Shaping a minibinder against VapC10

The binder covered a mostly helical surface of VapC10, a ribonuclease from Mycobacterium tuberculosis. This patch was rich in arginines, which offer both positive charge and long side chains to pack against, and among them lay a tryptophan, a glutamate and several aliphatic residues.

Target sequence: MILVDSDVLIAHLRGVVAARDWLVSARKDGPLAISVVSTAELIGGMRTAERREVWRLLASFRVQPATEVIARRAGDMMRRYRRSHNRIGLGDYLIAATADVQDLQLATLNVWHFPMFEQLKPPFAVPGHRPRA

Starting binder, 93 residues long: SEKKTYLGVPVTVLTATLNGHPVDVEIFTRDDAKTILIFASGDTKATAEEIREVLSKFIEKARKQGKRIIIIFDNEDTGSMYIEDDGKVYVFN

This is the structural model for those sequences.
């Protein structure tokens, strides 16, 4: 089962076709999961006009709780990476720990925030991200 | 009732009538999970209890199958969201 990071869902809500297509395609192999952290991040960051779609979108996922074991695992990850990766927030550590504790594959566009997973790659290319010369 | 998909998730879609107003209902079955999520929306002054009553036959069937039921109602008239999770009601304004 795949645990989907908030940034994938945000890309879908912003109309990125690759995100929508990936969500549809990935579900052919079974249900998708999110962390309760992503629930809070999407609701907290949503535009007023997006409320109904955000709530409907969140309803379509299996929601993984932030258990005490997950929180302790997240703390361990914070200790390992806080010096080398000072931009990783508590939310990302909790998402990583959820994936680790529950043996889920992580899908994220923000691979630099997940150094604890080797060879992590984005699930799709992000259209419109263009380096300038 | 009608079977559709939402982003690759199978969804049963129906329209109910409550106090003379249509209410759109989407029923998500989370695969091999024991949970049914019911998302209802409508421009009505209905309460969460009135929505539960409209869906009571479906809810009773799901409970006899041992499933957990979560009901989300988007009240388009008031702008409030309601969650009922296994008999406990939470209101979001």
């Amino acid at each position: 089962m795949i645990l989907v990071d908030s940034d994938v869902l945000i890309a879908h809500l912003r109309g990125v076709v690759a995100a929508r297509d990936w969500l549809v395609s990935a579900r052919k192999d079974g249900p998708l999961a999110i962390s309760v952290v992503s629930t809070a991040e999407l609701i907290g960051g949503m535009r007023t006009a997006e409320r109904r779609e955000v709530w409907r979108l969140l309803a379509s996922f299996r929601v993984q709780p932030a258990t005490e074991v997950i929180a302790r695992r997240a703390g361990d990850m914070m200790r390992r990476y806080r010096r080398s990766h000072n931009r990783i927030g508590l939310g990302d550590y909790l998402i990583a720990a959820t994936a680790d504790v529950q043996d889920l594959q992580l899908a994220t566009l923000n691979v630099w925030h997940f150094p604890m997973f080797e060879q992590l790659k984005p699930p799709f290319a992000v259209p419109g991200h263009r380096p300038r010369a | 009732s009608e079977k559709k998909t939402y982003l690759g998730v199978p969804v049963t879609v129906l329209t109910a009538t409550l106090n003379g107003h249509p209410v759109d209902v989407e029923i998500f079955t989370r695969d091999d999970a024991k949970t049914i999520l019911i998302f209802a929306s409508g421009d009505t002054k209905a309460t969460a209890e009135e929505i539960r009553e409209v869906l009571s036959k479906f809810i009773e069937k799901a409970r006899k199958q041992g499933k957990r039921i979560i009901i989300i109602f988007d009240n388009e008239d008031t702008g409030s969201m309601y969650i009922e999770d296994d008999g406990k009601v939470y209101v979001f304004n």

The binder's strands lay across the target helix running from R51 to S60. One binder loop reached the target's H12, R20 and R27, and another met its P31 and R62. Each trial mutated the parent, meaning the best binder so far. All structures and outcomes here were computed, and none was confirmed by experiment.

1. M81->D, in the binder's sixth strand, scored below the parent. Methionine had rested against the target's R51 and W55, whereas aspartate found no stable partner. A negative charge near an arginine can look attractive, but it apparently could not replace the reach and nonpolar surface of methionine.

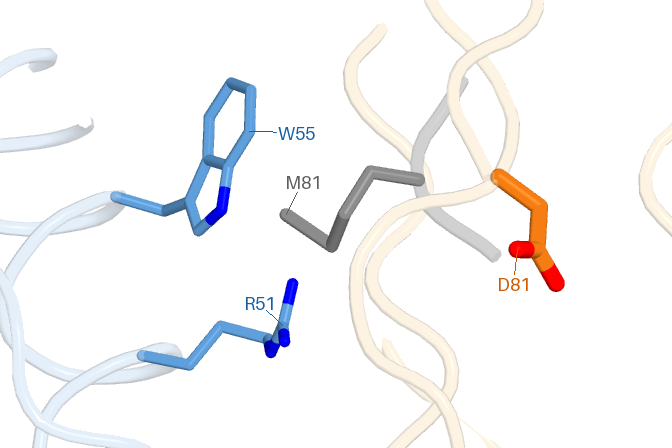
M81->D beside target R51 and W55, with the old side chain gray, the new one orange and target residues blue. Only one of the repeated predictions is pictured each time, with dashes for its possible hydrogen bonds; the discussion ignores those that don't recur across predictions.

2. Y6->E, in the first strand, was predicted to bind worse. Tyrosine had hydrogen-bonded to target E53 while lying against R56, L57 and S60 on the same helix. Glutamate turned instead to target H12 and R20, and the whole binder shifted. Losing the ring probably mattered, as might placing a negative charge near target E53.

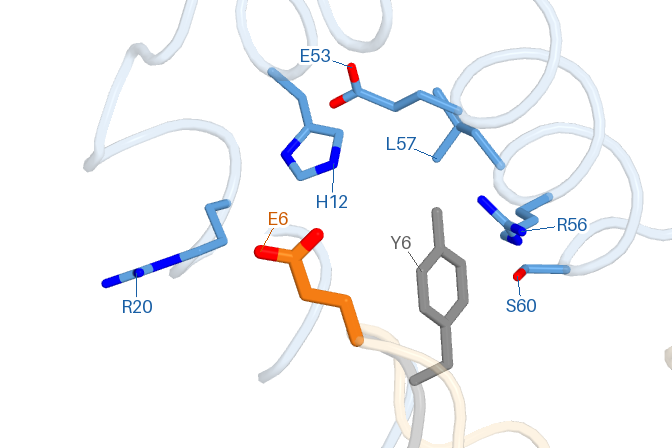
Y6->E with target H12, R20, E53, R56, L57 and S60.

3. L7->Y, in the adjoining loop, scored about level with the parent and was not kept. Leucine had touched target H12 and R20, with its backbone hydrogen-bonded to target R27. Tyrosine preserved that bond and extended to target E53, R56 and L57, but binder Y6 lost its hold on those same residues. The new ring seemed mainly to take over its neighbor's job.

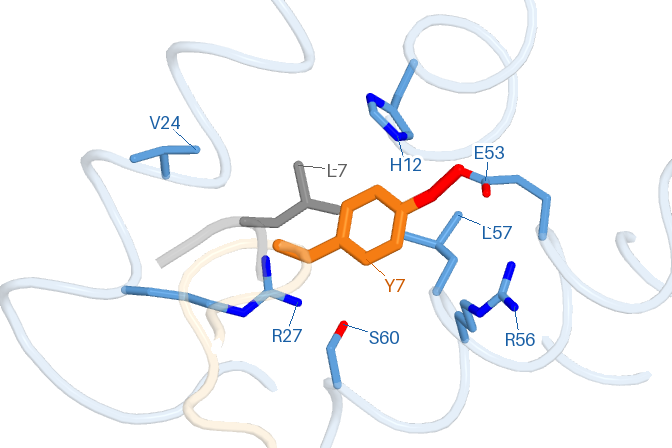
L7->Y with target H12, R27, E53, R56, L57 and S60.

4. Y6->W was expected to reduce affinity. Tryptophan retained both the hydrogen bond to target E53 and tyrosine's packing partners, so the local contacts did not explain the drop. Farther away, binder F28 left target S60 and binder I72 left target W55, suggesting that the larger ring disturbed how the strands sat.

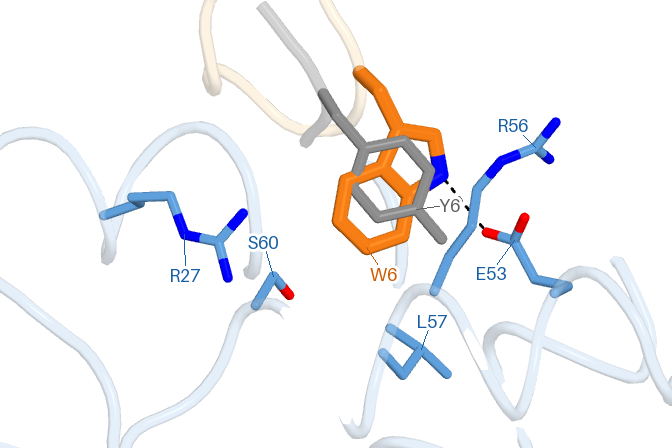
Y6->W with target R27, E53, R56, L57 and S60.

5. With Y6->V, the design scored below the parent. Valine, short and without a polar tip, reached only target R56 and could not bond to target E53. The salt bridge from binder D74 to target R52 also disappeared. With acidic, larger and smaller replacements all falling short, tyrosine's particular size and hydroxyl appeared to suit this site.

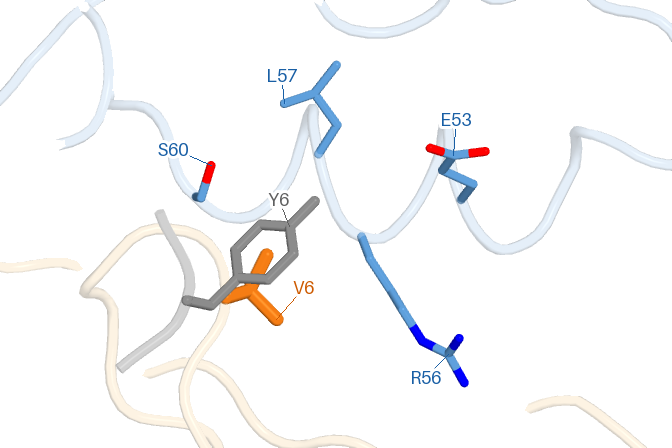
Y6->V with target E53, R56, L57 and S60.

6. The L7->Q mutant was predicted to bind worse. Glutamine made a hydrogen bond to target H12 but gave up leucine's packing and the backbone bond to target R27. Polar links to target R51 and R52 were lost elsewhere too. The new bond seemed poor compensation for a less well seated loop.

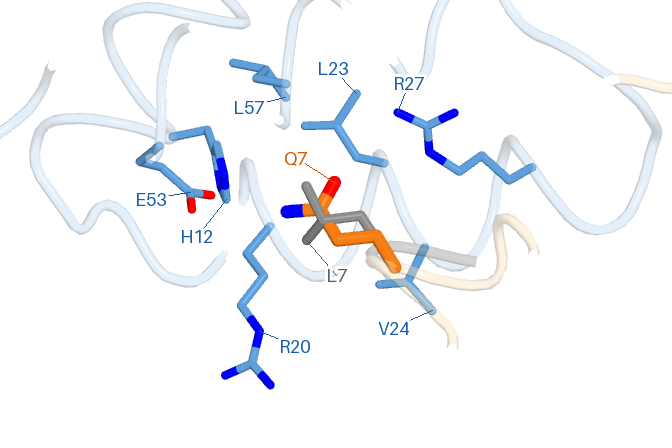
L7->Q with target H12, R20, L23, V24 and R27.

7. F28->I, in the third strand, left predicted affinity about unchanged, and the parent stayed. Phenylalanine had leaned on target S60, while isoleucine only grazed target R56, A59 and S60. Either the ring contributed little, or a new salt bridge between binder D31 and target R62 helped offset its loss.

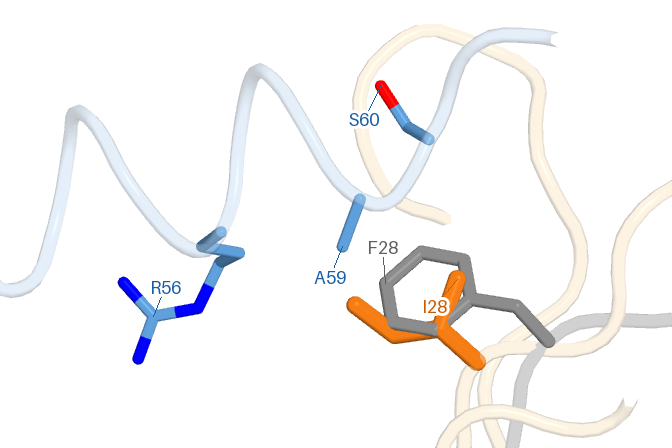
F28->I with target R56, A59 and S60.

8. D32->W, in a binder loop, was expected to enhance affinity, and this design became the parent. Aspartate had formed a salt bridge with target R62. Tryptophan instead spread across target P31, S60, F61 and R62, around the end of the helix. That broad packing plausibly outweighed the lost charge pair, since exposed salt bridges must compete with water. Binder Y6 also gained a hydrogen bond to the backbone of target L57, although binder G79 and M81 let go of target R51.

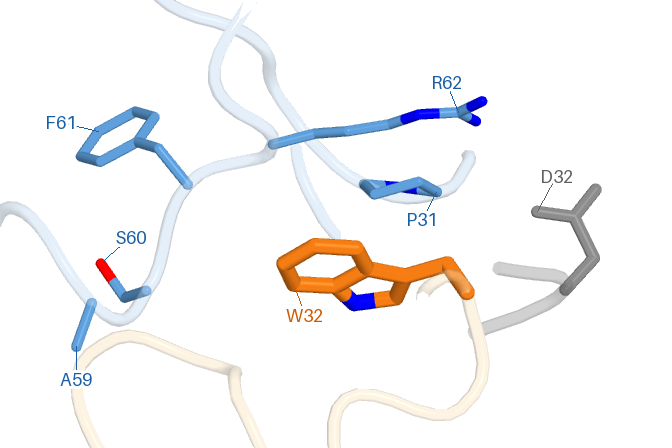
D32->W with target P31, S60, F61 and R62.

9. F39->M, in the fourth strand, scored above the parent and was carried forward alongside W32. Phenylalanine had contacted target R52, W55 and R56, and methionine kept only W55 and R56 as partners. The contacts alone did not account for the gain, though a flexible chain may have fitted between these bulky residues more easily than a rigid ring.

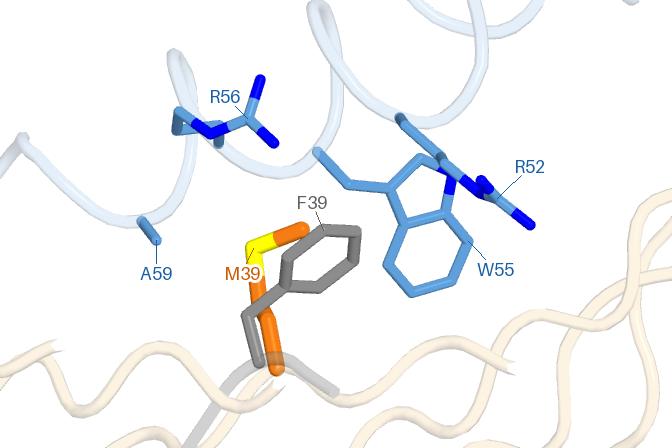
F39->M with target R52, W55, R56 and A59.

10. W32->D, restoring the original loop residue with binder M39 in place, was predicted to bind far worse. The salt bridge to target R62 returned, but the packing across target P31, S60, F61 and R62 vanished, and binder S41 and D74 lost touch with target R52. This reversal supported the idea that tryptophan helped seat the wider interface.

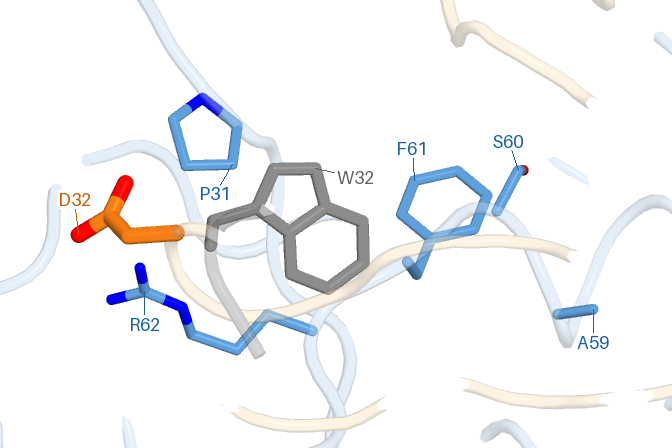
W32->D with target P31, S60, F61 and R62.

11. D74->W, in the fifth strand, scored far below the parent. In this parent, aspartate formed salt bridges with both R51 and R52 of the target. Tryptophan merely lay against target R51, which also lost its bond to the backbone of binder N75. The substitution that helped at position 32 thus hurt here, probably because adjacent arginines favored a compensating negative charge.

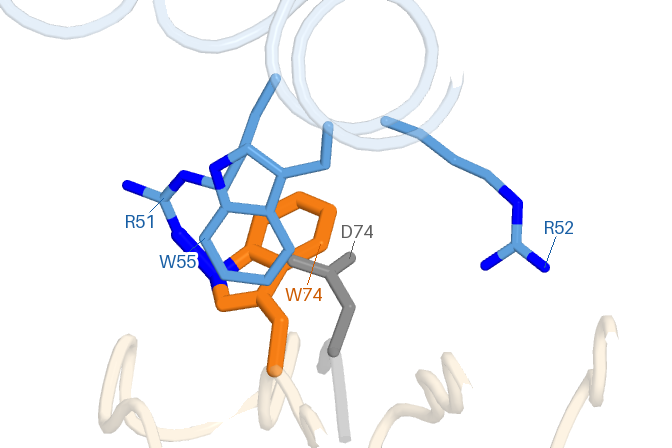
D74->W with target R51, R52 and W55.

12. L7->K was expected to reduce affinity. Leucine by now nestled against target H12, R20 and V24. Lysine kept the backbone bond to target R27, hydrogen-bonded to target H12 and moved its packing to target R27, L57 and S60. It also brought a positive charge close to that arginine, and repulsion may have compounded the loss of leucine's fit.

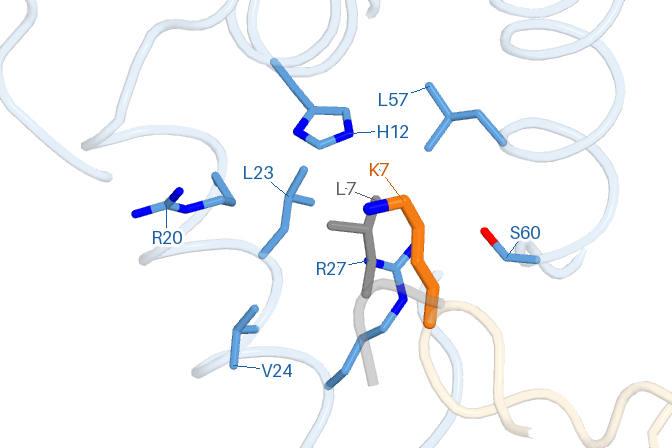
L7->K with target H12, R20, V24, R27, L57 and S60.

13. F28->Y gave a design that scored below the parent. Phenylalanine now sat against target R56 and A59, whereas tyrosine only brushed target R56. The added hydroxyl may have been hard to accommodate without a bonding partner. Reduced contact alone was a less convincing explanation, because isoleucine had been tolerated in the earlier parent with little contact.

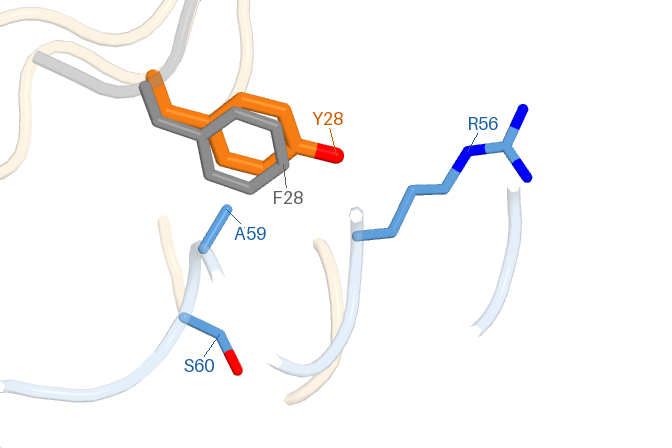
F28->Y with target R56, A59 and S60.

14. S80->N, in the sixth strand, was predicted to bind far worse. Serine had hydrogen-bonded to target R51 and tucked against target W55, but asparagine hardly met R51 and left W55. Binder G79 and M81 picked up contacts, while binder S41, D74 and N75 lost some with the target's R51 and R52. The larger amide seemed to upset a closely fitted polar network.

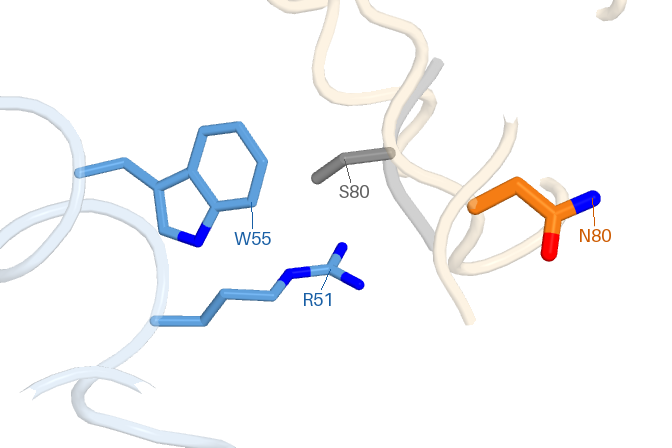
S80->N with target R51 and W55.

15. R30->K, in the loop carrying binder W32, scored about the same as the parent and was not adopted. Arginine had only skimmed target A59 and F61 in this parent, and lysine hydrogen-bonded to the backbone of both. However, binder W32 came away from target S60 and F61, so the gain and loss may have cancelled.

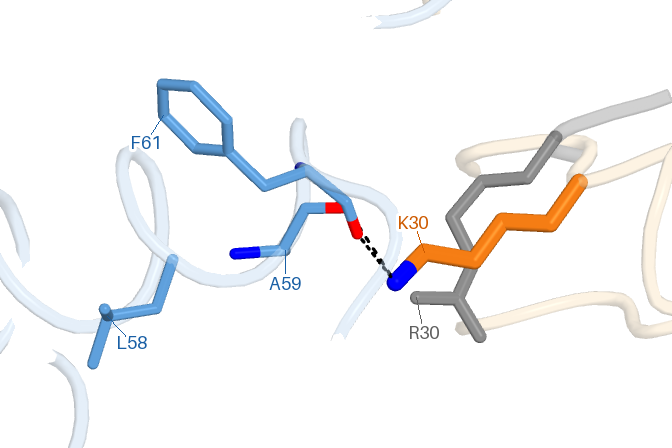
R30->K with target L58, A59 and F61.

16. S41->T, in the fourth strand, was expected to reduce affinity sharply. Both side chains touched target R52, but with threonine that arginine lost its salt bridge to binder D74 and paired with binder D24 and E76 instead. Binder I72 also slipped off target W55. One extra methyl group apparently sufficed to rearrange this region unfavorably.

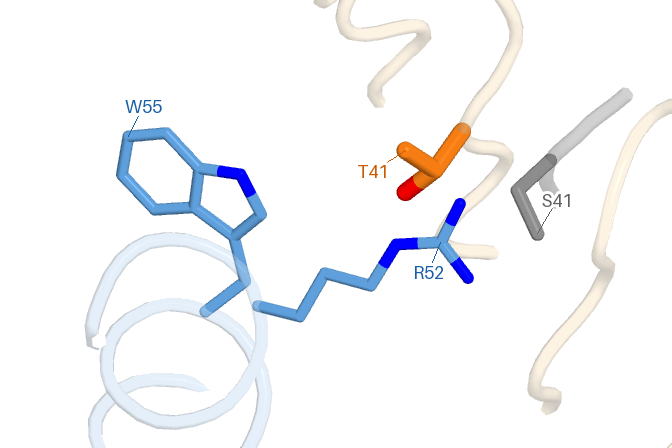
S41->T with target R52 and W55.

The best design came from trial 9 and carried D32->W and F39->M. It was predicted to bind far better than the starting binder, and its interface was modelled with confidence.

Final binder: SEKKTYLGVPVTVLTATLNGHPVDVEIFTRDWAKTILIMASGDTKATAEEIREVLSKFIEKARKQGKRIIIIFDNEDTGSMYIEDDGKVYVFN

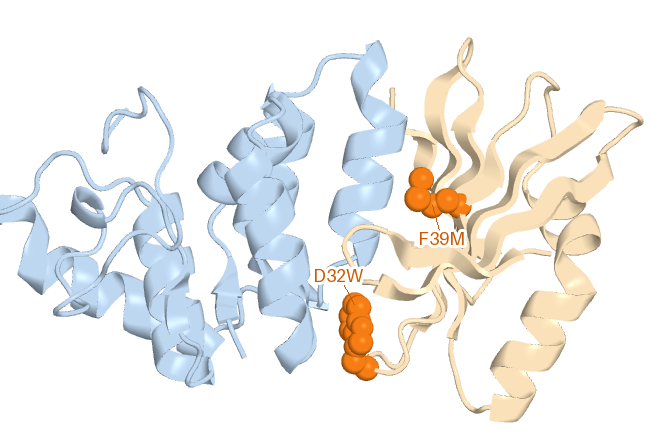
The final complex, with the target pale blue, the binder pale orange and the changed side chains, W32 and M39, as orange spheres.

The predictions favored a binder with well fitted packing on one side of this patch and a polar network on the other. For packing, they preferred tyrosine at binder position 6, bonded to target E53, and leucine at 7, against target H12, R20 and V24. They also favored tryptophan at 32, over target P31 and S60 to R62, and methionine at 39, against target W55 and R56. Position 28 did best with a nonpolar side chain, and 30 accepted arginine or lysine. Around target R51 and R52, the preference was for aspartate at binder position 74, with small serines at 41 and 80.

The changes to avoid, by these predictions, were added bulk in that polar network, glutamine or lysine at 7, tyrosine at 28, and acidic residues at 6, 32 or 81. Even on a surface rich in arginines, negative charge appeared useful only where it was well placed and displaced no valuable packing.